# Antibody variants against a bacterial zinc-dependent peptidase

Target, a zinc-dependent peptidase from the bacterial candidate phyla: MIGVFQQESLKLFNIVEGVTKKYLNQSSRHAGFFRLPPNSHNLLRKQYNAITILNHIAAKNKVNFDIKVALVDVDIYIRNMNFIFGLADPSKKTALVSTYRLTGNKMEEHISKEVIHEIGHLLGLRHCSNSKCVMHFSNTLNDTKNKDITFCKDCRKKIG

Starting antibody Fv, heavy and light variable domains: VH: QVQLVQSGAEVKKPGASVKLSCKASGYTSENYSIHWVRQAPGQSLEWLGWINMNVVLEQYSQKFQDRVTITRDTSARTSYMELSSLRSGDTAVYFCARLDVSSDILVLDYWGKGTLVTVSS VL: DIQMTQSPDSLAVSLGERATINCKSSQSVYDSLDGKDYLAWYQQKPGQPPKVLIYWASTRYSGVPDRFSASGSGTDFTLTISSLQAADVAVYYCHQDDDGLTTFGQGTKVEIK

Co-folded model of the target and the binder:
Amino acid sequence: MIGVFQQESLKLFNIVEGVTKKYLNQSSRHAGFFRLPPNSHNLLRKQYNAITILNHIAAKNKVNFDIKVALVDVDIYIRNMNFIFGLADPSKKTALVSTYRLTGNKMEEHISKEVIHEIGHLLGLRHCSNSKCVMHFSNTLNDTKNKDITFCKDCRKKIG
Amino acid sequence: QVQLVQSGAEVKKPGASVKLSCKASGYTSENYSIHWVRQAPGQSLEWLGWINMNVVLEQYSQKFQDRVTITRDTSARTSYMELSSLRSGDTAVYFCARLDVSSDILVLDYWGKGTLVTVSS
Amino acid sequence: DIQMTQSPDSLAVSLGERATINCKSSQSVYDSLDGKDYLAWYQQKPGQPPKVLIYWASTRYSGVPDRFSASGSGTDFTLTISSLQAADVAVYYCHQDDDGLTTFGQGTKVEIK
């Protein structure tokens, strides 16, 4: 059971539920809305620290989920990088996806790919060298556009 | 104090692979990356890549990305670096070093002692 | 792909004299997101791993003697040893971090004249 958390500004549960059922055969529940932790905000960067947000969601224990996925519409980063699209911590069974840079008329497709990518990490997958695999690391929005939402054969085998 | 303990020296033939380990011991931040850096005899430092020890994130040098795989075992606080298709030019001391991701300093503040890898026929 | 070029490649300096090492980057190392120059200096003695001397272009790392100083911004950086001691015989590297991609200069060997 996947718990889906969202910023109050987002209405993405139906998209996430659809793609997790279709591509992962996993049930999802709307786990509620949340406000970003104030200490995640970096005013100078105009960005939010992804690890701080992820840990905030990981600490939510009202309902036992196998996996927690949080969606935000703010720009996220980790200190040694300019930005990221998402982040996963397998030890906490928690992932974070930002929609901020997943833009354009195919925005829902981009978000869906990133959600499946981050959940793939929670299922034990690493980044894949196959540029068409959803597990391929995206440095740019073009990398997300160019890969498929599906796992390659090798990655599919690893998740059984 | 943080210590990075590296695996022992390796001797390999051309075409083989080598897998090295780097274990963090002592107190460390809850969010850090391990960088792998090599140095051929008498040569400069050459960065191979890094892996975050908590979240799933890594980067590779463009020069090495086709031959290097960096992995981790978070519970063992250990990073692994595997270099494939070895050639004589890969003879070097291979260091691991820590970057504290919770700090805005962005330096490699603790280094392992290095592992000598010798590639010879 | 920021390339780091040091000069000179080697330097012989008498004990107690000033040693000056230059580092030039192919692009600015100024990070407008954090407002920092992510340029560091490392010292490596024979048979040892490198150790950090300077971060943010000019700030001494904890425990580094006052005779080490550094300056510069953008693309041009300098490390100075104001009064060379025997213990300062080493290779010195500049280092940058740009969006997680790390580059070292080729090194400058400092010897006693």

The site consists largely of target loops, including Leu44, Arg45, Ile78 to Asn82, His127 and Phe137. The Gly86 to Asp89 strand and the helical residues Ile51, Pro90 and His121 also contribute. Residues labelled heavy or light belong to the antibody, and numbering is sequential along each chain.

Nothing here is measured: every structure and outcome is a prediction. Each mutant is built on and compared with the running best, initially the starting Fv.

## 1. Heavy 58, light 97 and 99

Engineered into the running best, heavy Glu58Ser/light Asp97Leu/light Asp99Tyr is predicted to loosen binding greatly. Beforehand, heavy Glu58 in CDR-H2 hydrogen-bonds to target His127. In CDR-L3, light Asp99 hydrogen-bonds to the backbone of target Asn82, and light Asp97 grazes target Asn80. Serine may be too short and tyrosine too bulky to keep those bonds, but the mutant has no reliable placement in which to check.

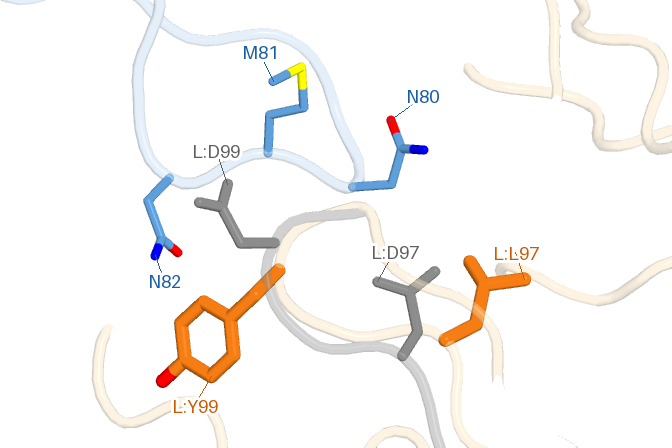
Light Asp99Tyr and Asp97Leu near target Asn80, Met81 and Asn82, with old side chains gray, new ones orange and target residues blue. The close-ups each come from a single predicted structure, whose polar contacts are dashed; the text follows the consensus of the predictions, so the two can differ.

## 2. Heavy 57 and 101

The model suggests that heavy Leu57Val/Val101Asn leaves affinity lower than before. Heavy Leu57 in CDR-H2 lies against target Ile78, Met81 and Phe137, and the shorter valine no longer reaches Phe137. In CDR-H3, heavy position 101 trades packing on target Ile78 for hydrogen bonds to target Asn80 and the Arg79 backbone. The new bonds apparently do not repay the lost hydrophobic contact.

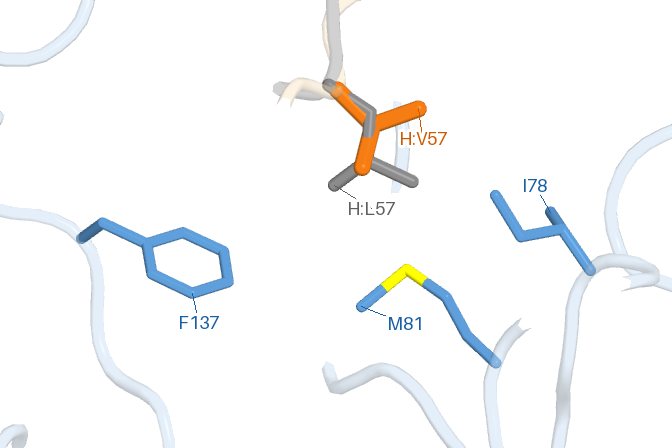
Heavy Leu57Val with target Ile78, Met81 and Phe137.

## 3. Heavy 54, light 100 and 102

From what the model says, heavy Asn54Gly/light Gly100Pro/light Thr102Ser likely diminishes binding sharply. Heavy Asn54 in CDR-H2 only brushes target Asp89 and Pro90, and light Thr102 has no lasting contact. Light Gly100 in CDR-L3, however, forms a main-chain hydrogen bond with the backbone of target Asn80. Proline lacks an amide hydrogen and restricts the loop, making it the main suspect, though the complex is too uncertain to inspect.

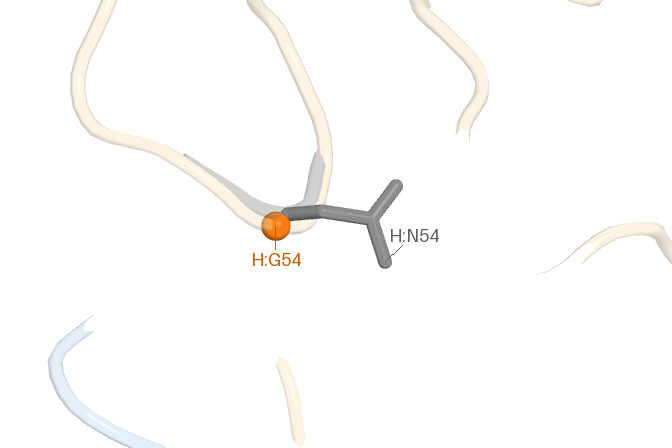
Heavy Asn54Gly, with no target residue near enough to draw.

## 4. Heavy 55, light 33

Heavy Val55Leu/light Leu33Val against the target: predicted to be strongly unfavorable. Heavy Val55 in CDR-H2 rests on target Leu87 and Ala88, and light Leu33 in CDR-L1 on target Arg45 and Asn82. The mutant cannot be docked with confidence. Both changes keep hydrophobic character, so size and branching probably matter at one or both positions.

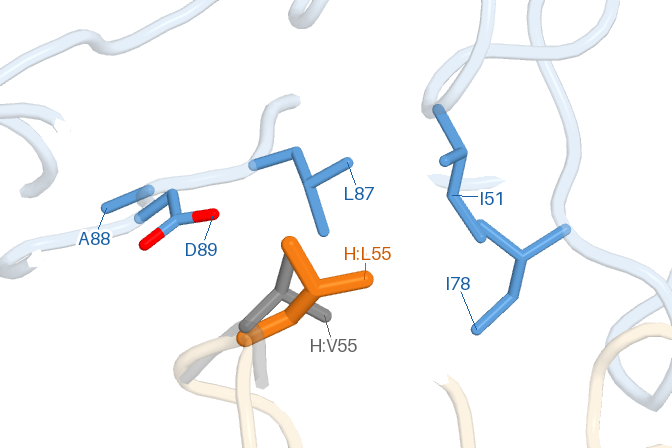
Heavy Val55Leu with target Ile51, Ile78, Leu87, Ala88 and Asp89.

## 5. Heavy 31, light 33

Predicted affinity class for heavy Asn31Asp/light Leu33Gly: compromised. Heavy position 31 in CDR-H1 contacts target Ile51 either way. Glycine at light 33 gives up leucine's packing on target Arg45 and Asn82, merely skimming target Leu44 and Arg45. Light Asp31 gains a salt bridge to target Arg45, seemingly too little to compensate.

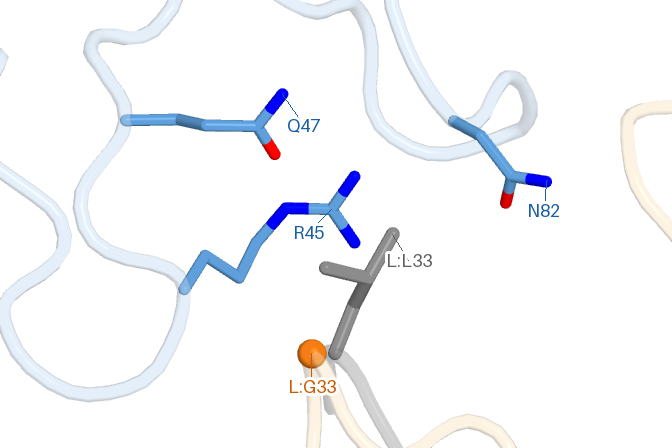
Light Leu33Gly with target Arg45, Gln47 and Asn82.

## 6. Heavy 58 and 102, light 34

Engineered into the running best, heavy Glu58Asp/heavy Ser102Leu/light Asp34Leu greatly loosens modelled binding. In CDR-L1, light Asp34's salt bridge to target Arg45 becomes simple packing, and light Leu33 loses target Asn82. Heavy Asp58 keeps the hydrogen bond to target His127 but not the packing, while heavy Leu102 in CDR-H3 remains marginal. Leaving the arginine without this acidic partner is a plausible cost, even though heavy Asp104 now pairs with target Arg79.

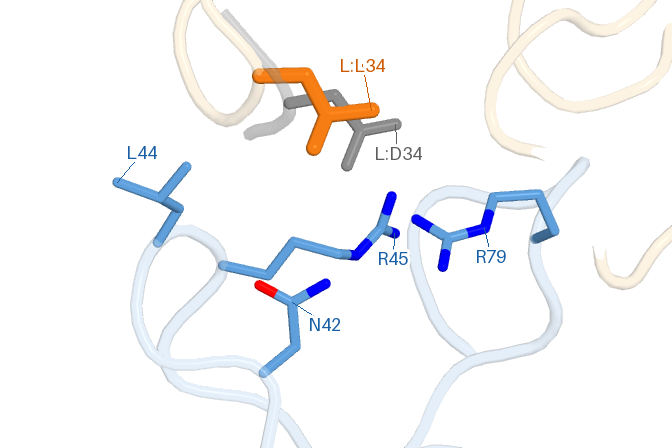
Light Asp34Leu with target Asn42, Leu44, Arg45 and Arg79.

## 7. Heavy 55, light 100

The model suggests that heavy Val55Tyr/light Gly100Asn leaves affinity far lower than before. No dependable complex emerges. Tyrosine may crowd target Leu87 and Ala88, where valine fits, and asparagine may disfavor the backbone shape with which glycine bonds to target Asn80. Either could account for the drop.

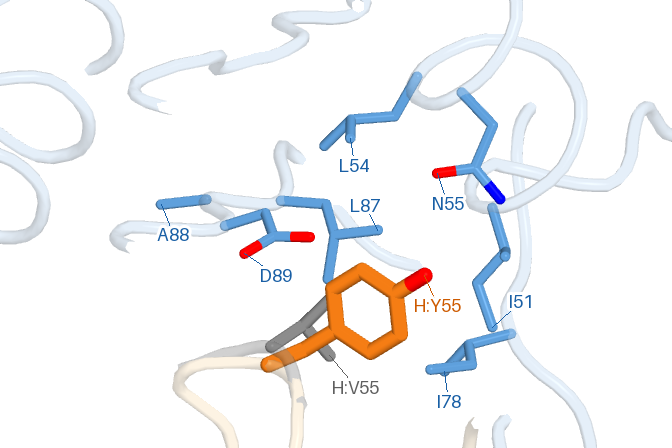
Heavy Val55Tyr with target Ile51, Ile78, Leu87, Ala88 and Asp89 among its neighbors.

## 8. Heavy 54 and 102, light 35

From what the model says, heavy Asn54Ser/heavy Ser102Asn/light Gly35Phe likely has little effect on binding. Heavy position 54 stays peripheral, and heavy 102 loses only a faint contact with target Arg79. In CDR-L1, phenylalanine at light 35 settles against target Leu44, which glycine scarcely reaches, without an evident net gain. The starting Fv remains the running best.

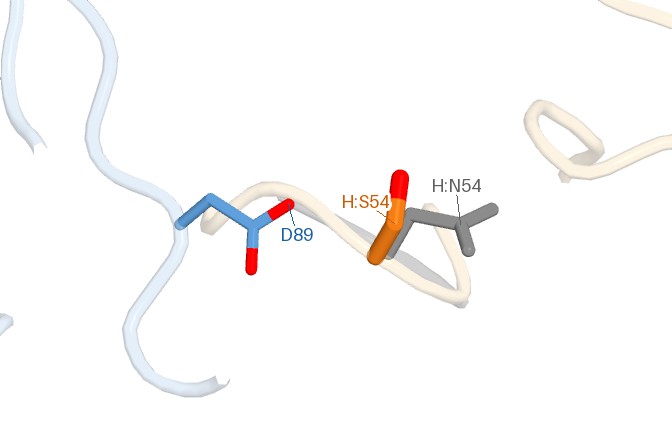
Heavy Asn54Ser beside target Asp89.

## 9. Heavy 54 and 56, light 99

Heavy Asn54Ile/heavy Val56Ile/light Asp99Trp against the target: computed to be strongly unfavorable. Heavy Ile54 remains marginal, and heavy Ile56 in CDR-H2 keeps valine's backbone bond to target Ala88 and its packing on target Pro90 and His121. Light Trp99 spreads over target Arg45, Tyr77, Arg79, Met81 and Asn82 but loses the hydrogen bond to Asn82. Despite new polar contacts elsewhere, heavy Asp104, heavy Leu106 and light Leu33 lose packing, suggesting that the large ring displaces its neighbors.

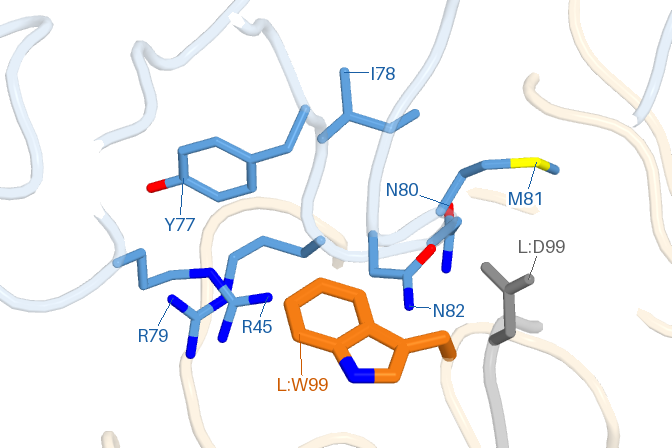
Light Asp99Trp with target Arg45 and Tyr77 through Asn82.

## 10. Heavy 54, light 35

Predicted affinity class for heavy Asn54Gly/light Gly35Gln: improved. Heavy Gly54, like asparagine, only brushes target Asp89 and Pro90, while light Gln35 gains packing on target Leu44. Phenylalanine made that contact in mutant 8 without a net benefit, so contacts alone do not explain the gain. The result also argues against heavy Asn54Gly causing the drop in mutant 3. Both changes enter the running best.

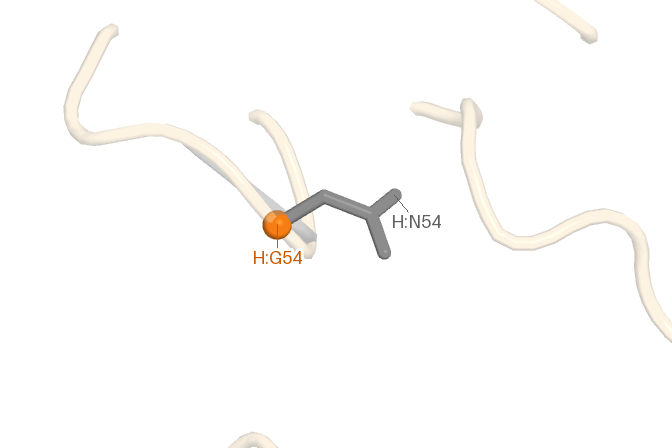
Heavy Asn54Gly, with no target residue within drawing range.

## 11. Heavy 106, light 34 and 97

Engineered into the running best, heavy Leu106Phe/light Asp34Glu/light Asp97Asn is expected to loosen binding severely. Heavy Phe106 in CDR-H3 adds target Arg79 to leucine's contact with target Asn80, and light Glu34 keeps the salt bridge to target Arg45 while adding one to Arg79. Light position 97 loses its slight touch on target Asn80, and heavy Leu57 slips off target Met81. These modest losses do not readily explain so large a fall.

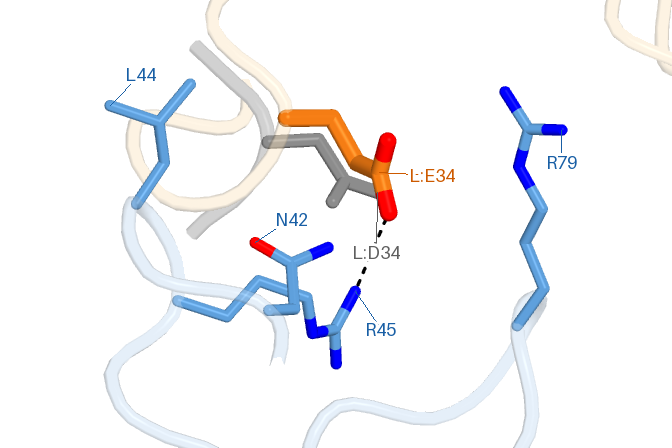
Light Asp34Glu with target Asn42, Leu44, Arg45 and Arg79.

## 12. Heavy 101 and 103, light 100

The model suggests that heavy Val101Gly/heavy Ser103Thr/light Gly100Pro leaves affinity far below its previous level. Heavy Gly101 gives up packing on target Ile78, and heavy position 103 in CDR-H3 still only grazes target Arg79. Light Pro100 leans on target Met81, but the backbone bond to target Asn80 is gone. All three mutants replacing light Gly100 fare much worse, which points to a need for glycine without isolating it.

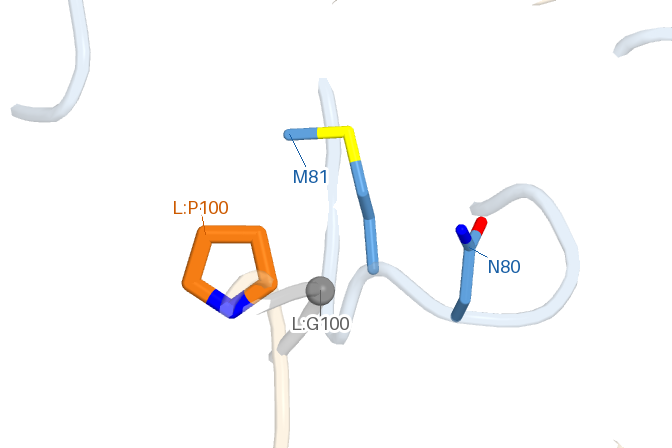
Light Gly100Pro with target Asn80 and Met81.

## 13. Heavy 30 and 54, light 38

From what the model says, heavy Glu30Thr/heavy Gly54Thr/light Tyr38Leu likely leaves binding about the same. In CDR-H1, heavy position 30 loses a salt bridge to target Lys92, which therefore seems dispensable. Heavy Thr54 stays at the rim, and neither residue at light 38 in CDR-L1 holds a target contact. These changes are not kept.

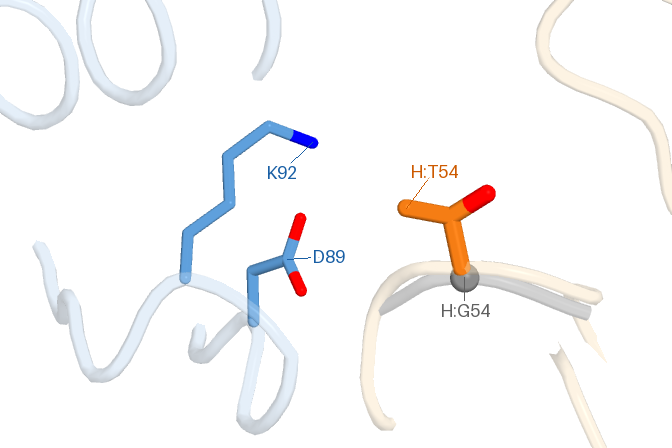
Heavy Gly54Thr with target Asp89 and Lys92.

## 14. Heavy 103 and 104

Heavy Ser103Glu/Asp104Lys against the target: predicted to be unfavorable. Heavy Asp104 in CDR-H3 lies against target Arg79, whereas lysine hardly meets it, plausibly because like charges repel. Heavy Glu103, like the serine before it, only skims that arginine and supplies no salt bridge.

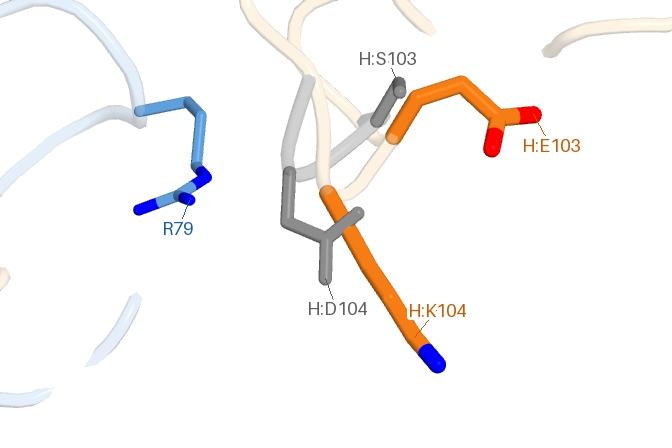
Heavy Asp104Lys and Ser103Glu beside target Arg79.

## 15. Heavy 57, 99 and 103

Predicted affinity class for heavy Leu57Met/Leu99Met/Ser103Thr: improved. In the running best, heavy Leu57 contacts target Ile78 and Met81 but no longer Phe137, which the longer, flexible methionine regains. In CDR-H3, heavy position 99 stays off the target and heavy 103 stays marginal, although the heavy Ser102 backbone now hydrogen-bonds to target Arg79. Heavy Val101 gains target Asn80, and heavy Val55 exchanges target Ala88 for Ile51. Reaching Phe137 is a plausible contributor, consistent with mutant 2, but is not tested alone. All three changes are carried forward.

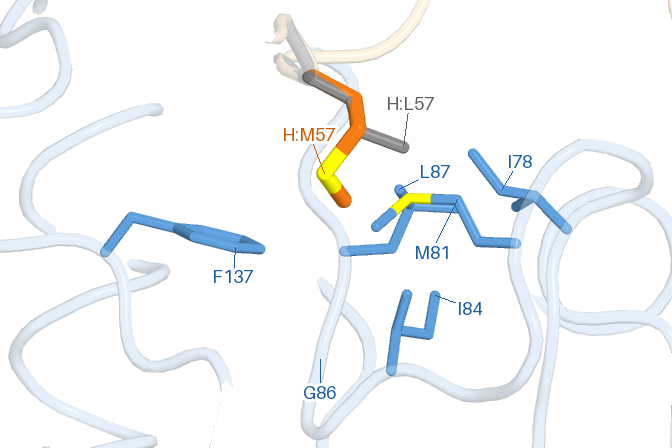
Heavy Leu57Met with target Ile78, Met81, Ile84, Gly86, Leu87 and Phe137.

## The resulting design

Mutant 15 is the overall best, combining heavy Asn54Gly/Leu57Met/Leu99Met/Ser103Thr with light Gly35Gln. It is predicted to bind better than the starting Fv, with a confidently modelled interface.

Final sequence: VH: QVQLVQSGAEVKKPGASVKLSCKASGYTSENYSIHWVRQAPGQSLEWLGWINMGVVMEQYSQKFQDRVTITRDTSARTSYMELSSLRSGDTAVYFCARMDVSTDILVLDYWGKGTLVTVSS VL: DIQMTQSPDSLAVSLGERATINCKSSQSVYDSLDQKDYLAWYQQKPGQPPKVLIYWASTRYSGVPDRFSASGSGTDFTLTISSLQAADVAVYYCHQDDDGLTTFGQGTKVEIK

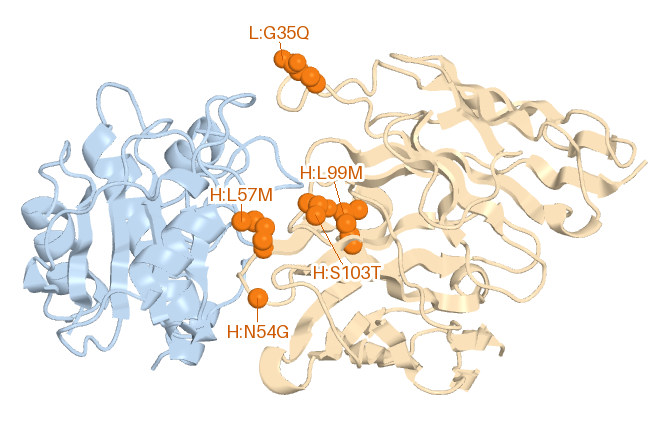
The whole final complex, with the target pale blue, the antibody pale orange and side chains that differ from the start as orange spheres.

## What the target wants

The predictions favor a hydrophobic CDR-H2 surface: compact valine at heavy 55 against target Ile51 and Leu87, and a long side chain at heavy 57 spanning target Ile78, Met81 and Phe137. Heavy Val56 adds a backbone bond to target Ala88, and heavy Glu58 a hydrogen bond to target His127. Heavy Trp50, Val101 and Leu106 cover target Asn80, though the tryptophan is never varied.

On the light chain, they favor Gly100 for the backbone bond to target Asn80, Asp99 and Leu33 at target Asn82, and Asp34 opposite target Arg45. Light Gln35 suits target Leu44, while heavy 54 tolerates several small residues.

They disfavor enlarging heavy 55, shortening heavy 57 or light 33, replacing light Gly100, putting aromatic rings at light 99 and placing positive charge beside target Arg79. Because every mutant combines changes, these preferences are inferences. Extra contacts repeatedly accompany weaker predicted binding, so preserving the existing fit appears to matter more than adding to it.